The binder in this run covers a mostly helical surface of a PSD13 N-terminal domain-containing protein from Pentapetalae, where leucines and tyrosines lie among a few lysines and a loop runs along one edge. It is a 91-residue minibinder that meets this surface mainly with its first two helices. Every structure and binding effect here is computed, and however plausible, none has been measured.

The target: MAALQYLDSLRNEHPELSDWYSSLADLYQKKLWHQLTLKLDQFVALTFFQAGDALIKLYHNFITDFETKINLLKLAHFAVIVSRQYSEKEAAISYLEGVIEKLRATKEKRIEEPILYIEMQVAKFKLELGDQKECKKLLEDGKSTLDSMDGVDPSVYASYYWVSSQYHKFRQEFAEFYKSALLYLGYTSVDSLSESFKLVCFYRLMCFFPCKRITS

The starting design: SLEEELEELEEIVYELFIEIIEILFSSRNRQYSKEYRKLLQEVPDAFAKAVEIIERAEEDGVDEEDIEEIEDLIDEIEEIIEKMIELIEKN

The two are predicted to dock like this:
Amino acid sequence: MAALQYLDSLRNEHPELSDWYSSLADLYQKKLWHQLTLKLDQFVALTFFQAGDALIKLYHNFITDFETKINLLKLAHFAVIVSRQYSEKEAAISYLEGVIEKLRATKEKRIEEPILYIEMQVAKFKLELGDQKECKKLLEDGKSTLDSMDGVDPSVYASYYWVSSQYHKFRQEFAEFYKSALLYLGYTSVDSLSESFKLVCFYRLMCFFPCKRITS
Amino acid sequence: SLEEELEELEEIVYELFIEIIEILFSSRNRQYSKEYRKLLQEVPDAFAKAVEIIERAEEDGVDEEDIEEIEDLIDEIEEIIEKMIELIEKN
Repeated sequence: MAALQYLDSLRNEHPELSDWYSSLADLYQKKLWHQLTLKLDQFVALTFFQAGDALIKLYHNFITDFETKINLLKLAHFAVIVSRQYSEKEAAISYLEGVIEKLRATKEKRIEEPILYIEMQVAKFKLELGDQKECKKLLEDGKSTLDSMDGVDPSVYASYYWVSSQYHKFRQEFAEFYKSALLYLGYTSVDSLSESFKLVCFYRLMCFFPCKRITS
Repeated sequence: SLEEELEELEEIVYELFIEIIEILFSSRNRQYSKEYRKLLQEVPDAFAKAVEIIERAEEDGVDEEDIEEIEDLIDEIEEIIEKMIELIEKN
């Protein structure tokens, strides 16, 4: 019941989110894990979570209670969202590595898929920290893993090719950048993404090509 | 001149890039056939090859073989685009 007590405290602290927390508590009590996951997907997209550390606390105090009861790729998706709230990228990486260790301990089949999704976020943080060598290693290992699997979820491919595109952009390896970027776009077909986010992705690809023509 | 021809081909490659992006945006949220997924892999690869030749030629100088290779890749990309559009319209 600690998870329910935690949600109660949040309802009192943030009355503007009271209906959300009540719905989450109801779904948790009824053990409707799939519906709870769908509600959480909507909840974490709220603008309230664009700042602060509320998702970090939600993960550790609520989500860990039922993490073994939900789809592990969905858990990986949520863990990556939570990681973005860490103020220090090294702390975000340590958090994600902890989630990877939990996933390995489950002894589930096809654990490579959710682990790869999380590793691509680690690679992105490494690239942002300037560790291009570690980012490259994670991408190479990730490609080998992708090639060894059948029926991989599009979100995993999208995550891989996003990081690949950013890596090659930093390296000024234009051909590989364009290839990775186009493959990323091919796999980003989720309706839940805002049109603004999709437009930003498109603009980033277009900006690179015109910039090259200006410099040549 | 070969340099003028390269500039014209680069402009065409840029326009193909825009067309590919538009196709990818219009085809999202559809179940892809096996045929469409194959083309989705092939078109970025062909495009990357064209960019690679253009970059090398701009740095080291262009020759007739470069022009011919880029023209062949443009034809290939256009053929792939036509097939992708045809598959989208079948839905």

Below, residues numbered above 150 are the target's, and the rest are the binder's. A script picks the mutations and applies them to the running best, which is initially the starting design.

Are F17V, L40Y and E55F a predicted upgrade? Phe17 rests against the target's Tyr178, Leu182, Leu205 and Met206, Leu40 meets Gly186, and Glu55 grazes Phe174, Ala175 and Lys212. No, it's a sideways move, so the starting design stays. The binder shifts: Val17 meets Phe202, Tyr40 hydrogen-bonds to the Gly186 backbone, and Phe55 finds Phe174, Phe209 and Pro210. These gains may offset what the large Phe17 ring supplied.

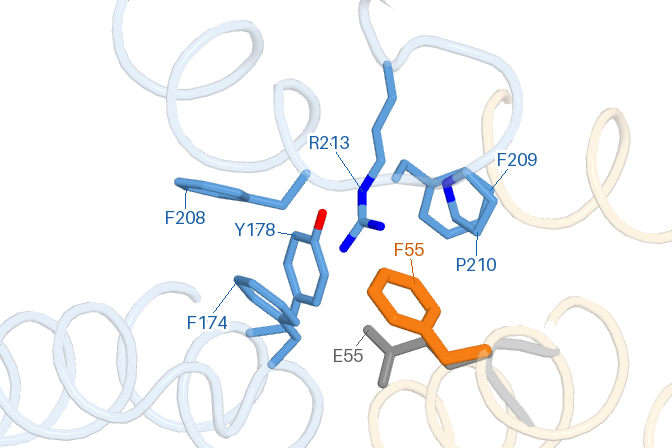
E55F near the target's Phe174, Phe209 and Pro210, with the old binder laid onto the new pose, the old side chain gray, the new one orange and target residues blue. In every panel, a dashed line is a polar contact in that particular model; the description keeps to bonds found in a majority of the models.

Does Q41H push the predicted affinity up or down? Gln41, in the second helix, hydrogen-bonds to Tyr187. Up, and this design becomes the running best. His41 keeps that bond and also nestles against Tyr161, Leu183 and Tyr187. A flat ring with polar nitrogens probably suits this site because it can both bond to a tyrosine and cover greasy surface.

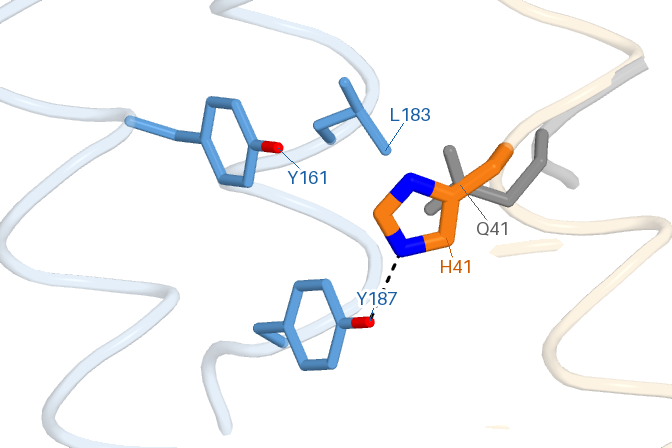
Q41H with the target's Tyr161, Leu183 and Tyr187.

Can E7Q and F25K be regarded as beneficial? In the first helix, Glu7 has no lasting target contact and Phe25 only brushes Leu185. No, they are predicted to be inconsequential. The pose moves, but Gln7 stays free and Lys25 still skims Leu185, suggesting that neither position bears much load.

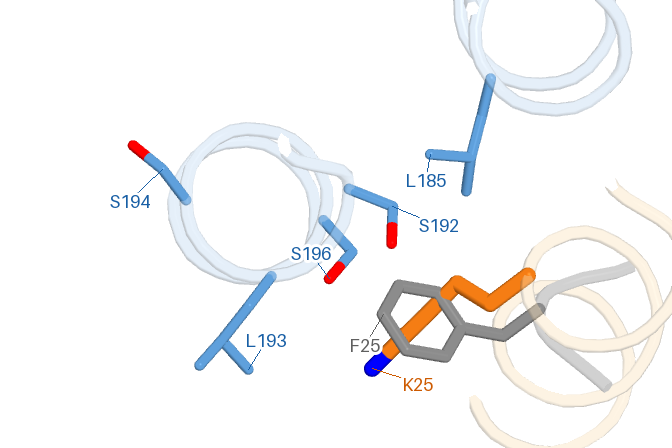
F25K near the target's Leu185 and Leu193.

What do Y32R, P44A and E58I do to recognition of the target? Tyr32, in a loop, hydrogen-bonds to the Gly186 backbone, Pro44 sits against Lys179, Leu182 and Leu183, and Glu58 now has no steady partner. Predicted recognition improves, and all three carry forward. Ala44 keeps proline's neighbours, Arg32 and Ile58 make only glancing contacts, and Arg37 and Leu40 gain contact with Tyr187 and Leu183 respectively. Alanine may let the second helix settle better, since proline lacks a backbone hydrogen-bond donor, but the credit cannot be divided.

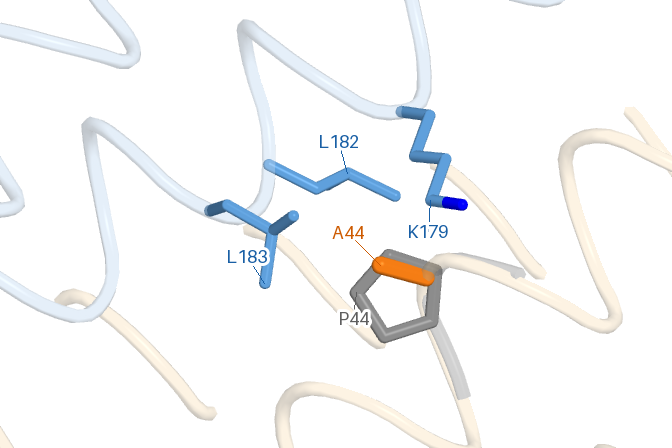
P44A with the target's Lys179, Leu182 and Leu183.

Do R28F and E52Q help or harm binding? Arg28, in the loop, leans on Val190 and hydrogen-bonds to its backbone, while Glu52 just reaches Ala175. Neither, really, in the prediction. Phe28 lies along Thr188, Ser189 and Val190, perhaps making up for the lost bond with broader contact, and Gln52 remains marginal.

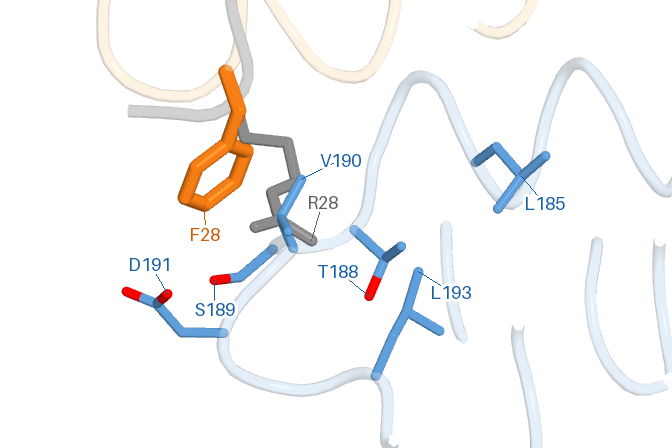
R28F beside the target's Thr188, Ser189 and Val190.

Is a design with E10Y, A44M and D45N better, worse or the same? Glu10 touches Pro210 and Cys211, Ala44 faces Lys179, Leu182 and Leu183, and Asp45 forms a salt bridge with Lys179. Far worse, by prediction. Tyr10 meets Phe209 and Cys211, but Met44 loses Lys179 and Asn45 cannot keep the salt bridge. Phe17 also leaves Tyr178, and Ile20 leaves Leu182. Methionine may be wedging the helices apart, though the three changes are not separated.

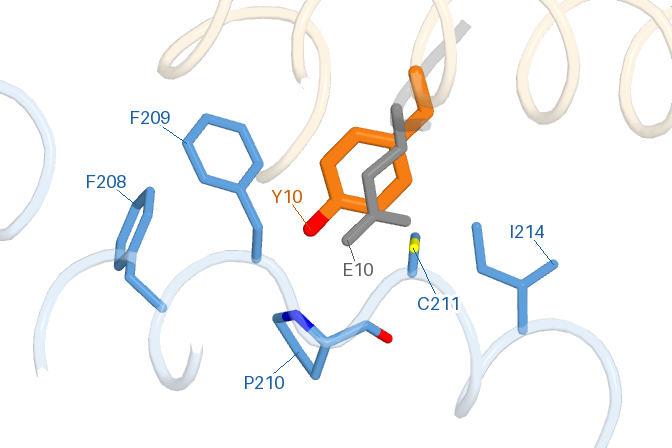
E10Y near the target's Phe209, Pro210 and Cys211.

Are F47M, A48E and D75E an upgrade over the running best? Phe47 covers Tyr178 and Leu182, Ala48 meets Ala175 and Lys179, and Asp75 sits clear of the target in the third helix. No, the predicted move is sideways. Met47 covers the same hydrophobic pair, and Glu75 stays clear. Glu48 gains a salt bridge with Lys179 but approaches the similarly charged Glu176, so attraction and repulsion may cancel.

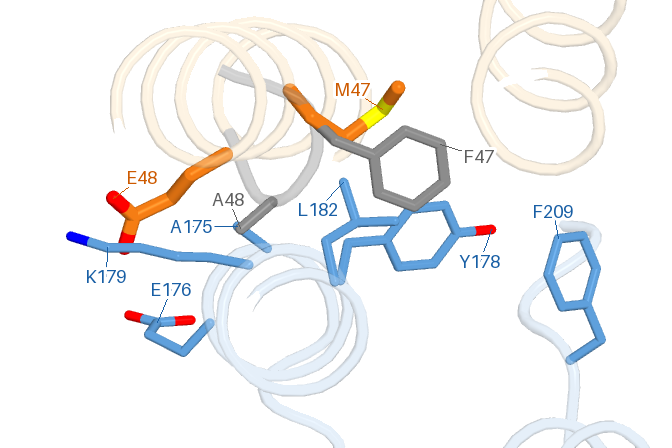
A48E and F47M with the target's Glu176, Tyr178, Lys179 and Leu182.

Does D75E alone, at that position without target contacts, move the expected affinity up or down? Neither direction, it seems. Glu75 finds no partner either, as one might expect when an acid away from the interface grows by one carbon.

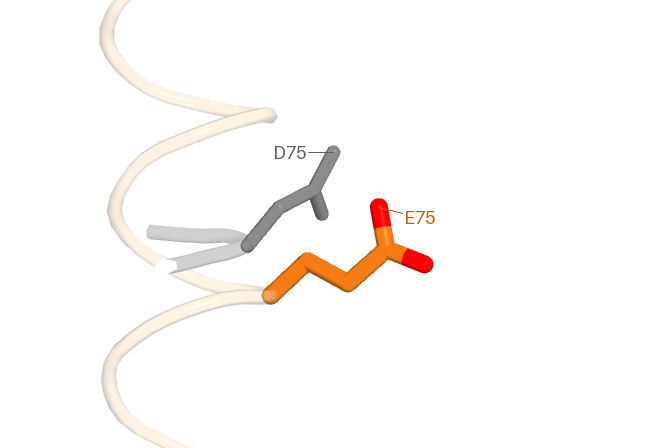
D75E, with no target residue near enough to draw.

Are E11D, N29Q and R37K beneficial for engaging the target? Glu11 grazes Cys211 and Lys212, Asn29 skims the loop around Val190, and Arg37 lies on Tyr187 while hydrogen-bonding to the Val152 backbone. No, they look inconsequential in the model. Asp11 still brushes Lys212 and Gln29 drifts free. Lys37 loses the bond but stays on Tyr187, so the long side chain may matter more than its tip.

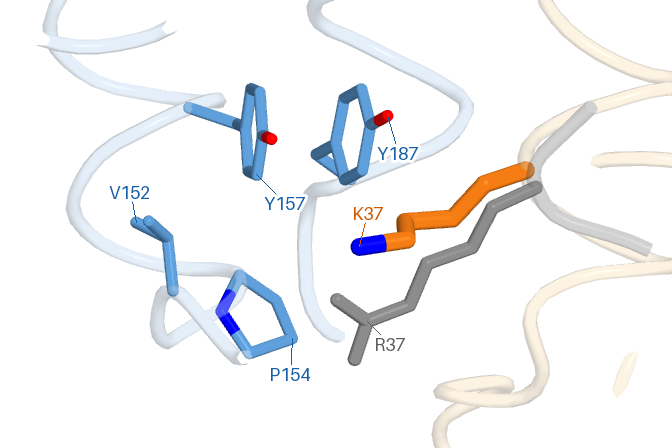
R37K with the target's Val152 and Tyr187.

How do Y36L, L40R and A48F affect recognition? Tyr36 lightly touches Gly186, Leu40 fits against Leu183, Gly186 and Tyr187, and Ala48 faces Ala175 and Lys179. Predicted recognition suffers badly. Leu36 loses contact, Arg40 hydrogen-bonds to Tyr187 and the Gly186 backbone but gives up Leu183, and Phe48 presses on Tyr178, Lys179 and Leu182. The binder shifts, pulling Phe17 off Tyr178 and Leu24 off Leu185. The new bonds plausibly cannot repay disturbed hydrophobic packing, whichever mutation causes it.

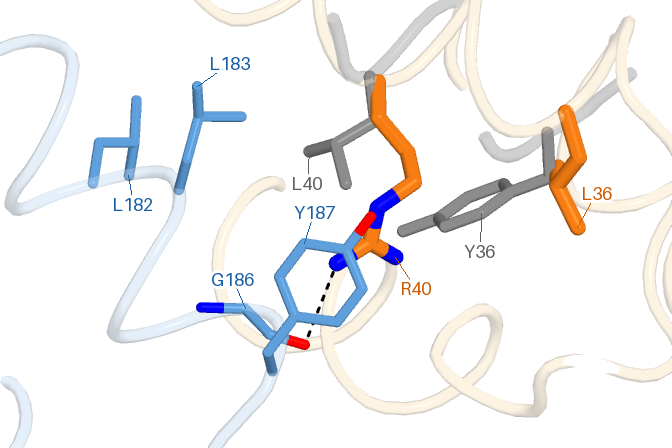
L40R and Y36L with the target's Leu183, Gly186 and Tyr187.

Do R28H and D45W help or harm? Arg28 holds Val190, and Asp45 pairs with Lys179. Neither, according to the prediction. His28 only brushes Asp191, and Trp45 only brushes Lys179. Arg32 picks up a hydrogen bond to the Leu185 backbone, which may compensate. The Asp45 salt bridge appears dispensable, making its loss a less likely explanation for the drop with E10Y, A44M and D45N.

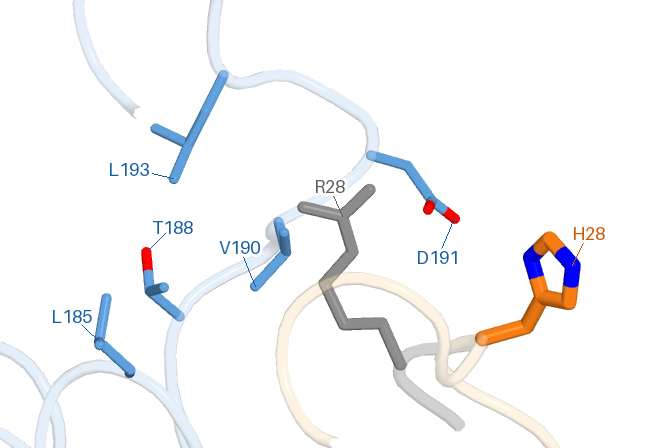
R28H near the target's Val190 and Asp191.

Do F25V, A44W and I58V leave the design better, worse or the same? Phe25 now touches Lys198, Ala44 is tucked against Lys179, Leu182 and Leu183, and Ile58 grazes Pro210. Far worse, in the prediction, with no reliable placement of the binder and so no contacts to read. Tryptophan probably overfills the space at 44, echoing the methionine design, although it is not tested alone.

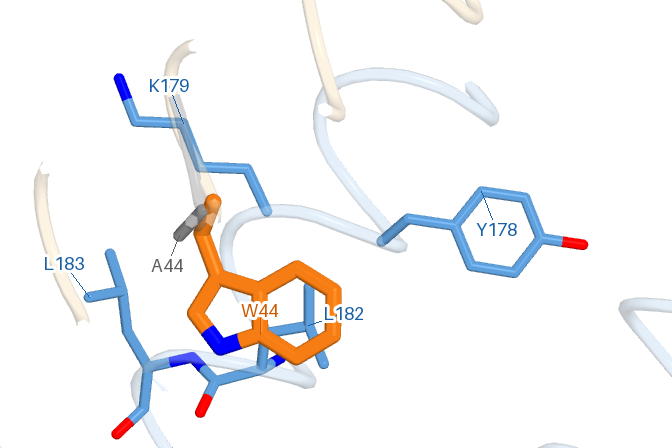
A44W laid onto the earlier design's pose, with the target's Tyr178, Lys179, Leu182 and Leu183.

Would L24F, R32Q and D45Q be an upgrade? Leu24 covers Leu182, Leu185 and Gly186, Arg32 skims Gly186 through Ser189, and Asp45 has its salt bridge. No, this is a computed sideways move. Phe24 keeps leucine's three partners, Gln32 lets go, and Gln45 hydrogen-bonds to Lys179. Position 24 seems to have room for a larger hydrophobic side chain without profiting from it.

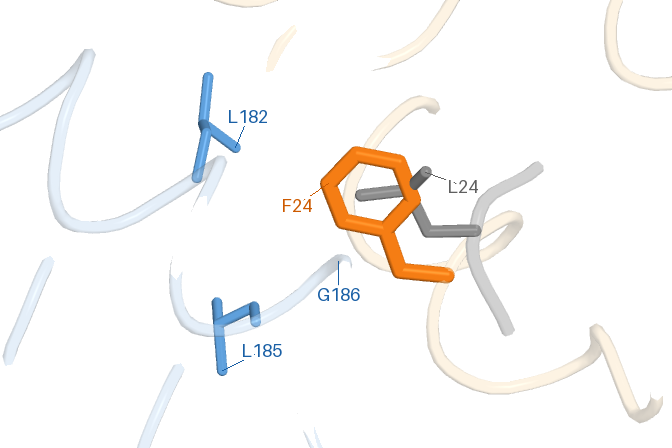
L24F with the target's Leu182, Leu185 and Gly186.

Which way do R32N, F47M and E55R push the modelled affinity? Arg32 hovers near Gly186 through Ser189, Phe47 rests on Tyr178 and Leu182, and Glu55 grazes Phe174 and Ala175. Neither direction, it seems. Asn32 meets Pro154, Met47 keeps only Leu182, and Arg55 scarcely reaches Phe174, which may be why reversing that charge matters little. Ile20 and Leu24 lose Leu182, and the contacts do not explain why this is tolerated.

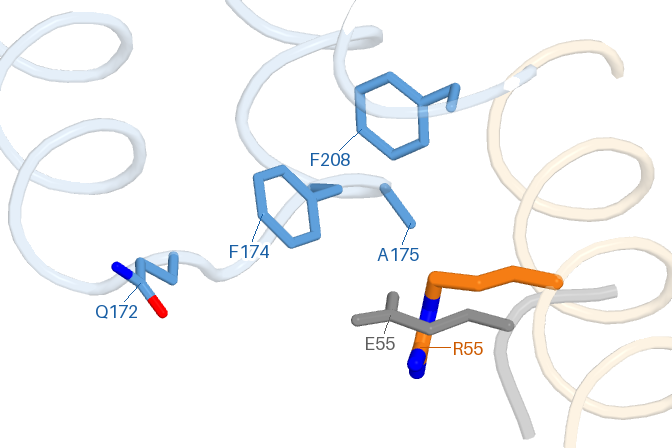
E55R near the target's Phe174 and Ala175.

Can R28Y, L40V and A44K be counted as beneficial? Arg28 bonds to the Val190 backbone, Leu40 contacts Leu183, Gly186 and Tyr187, and Ala44 lies against Lys179 and two leucines. No, they are predicted to be strongly detrimental, and the model cannot place the binder with confidence. Lys44 would bring bulk and positive charge up against Lys179, while valine may be too short at 40. Tyr28 is less suspect, since other rings there were tolerated.

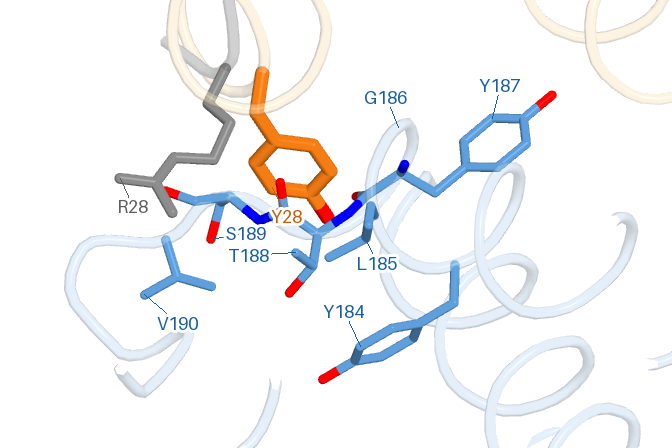
R28Y laid onto the earlier design's pose, near the target's Thr188, Ser189 and Val190.

What is the effect of Y14E and S33N on recognition? Tyr14, in the first helix, leans on Phe209 and Lys212, while Ser33, in the loop, has no regular target contact. Predicted recognition improves, and both enter the running best. Glu14 forms a salt bridge with Lys212, and Asn33 stays free. Elsewhere, Arg32 pairs with Asp153, Tyr36 hydrogen-bonds to the Gly186 backbone, and Ile58 meets Cys211. The new charge pairs are a likely reason, though Asn33 could contribute by shaping the loop.

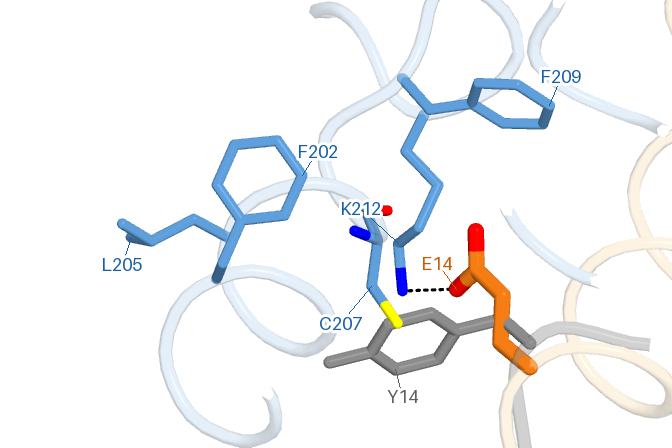
Y14E with the target's Phe209 and Lys212.

That design is the overall best, carrying Y14E, Y32R, S33N, Q41H, P44A and E58I. It is predicted to bind far better than the start, with a confidently modelled interface.

Its sequence: SLEEELEELEEIVEELFIEIIEILFSSRNRQRNKEYRKLLHEVADAFAKAVEIIERAIEDGVDEEDIEEIEDLIDEIEEIIEKMIELIEKN

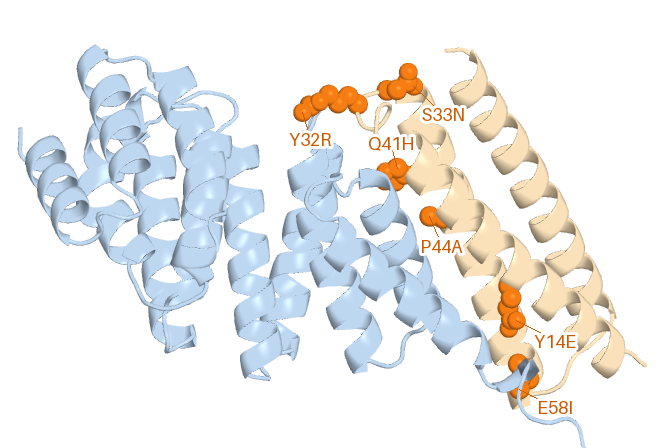
The whole final complex, with the target pale blue, the binder pale orange and side chains that differ from the start as orange spheres.

The predictions favor a hydrophobic centre, with the binder's Phe17, Ile21, Leu24, Leu40, Phe47 and Val51 covering the target's helical face from Ala175 to Tyr187. Some swaps are tolerated there, including phenylalanine at 24 and methionine at 47. Histidine at 41, against Tyr161, Leu183 and Tyr187, is the one gain traced to a single mutation. Around the rim, the favored design has an acid at 14 for Lys212 and an arginine at 32 for Asp153, while positions 28 and 45 accept varied chemistry.

Above all, the predictions favor keeping position 44 small: every design with methionine, tryptophan or lysine there fares far worse, albeit always alongside other mutations. With the same caveat, they argue against arginine or valine at 40 and phenylalanine at 48.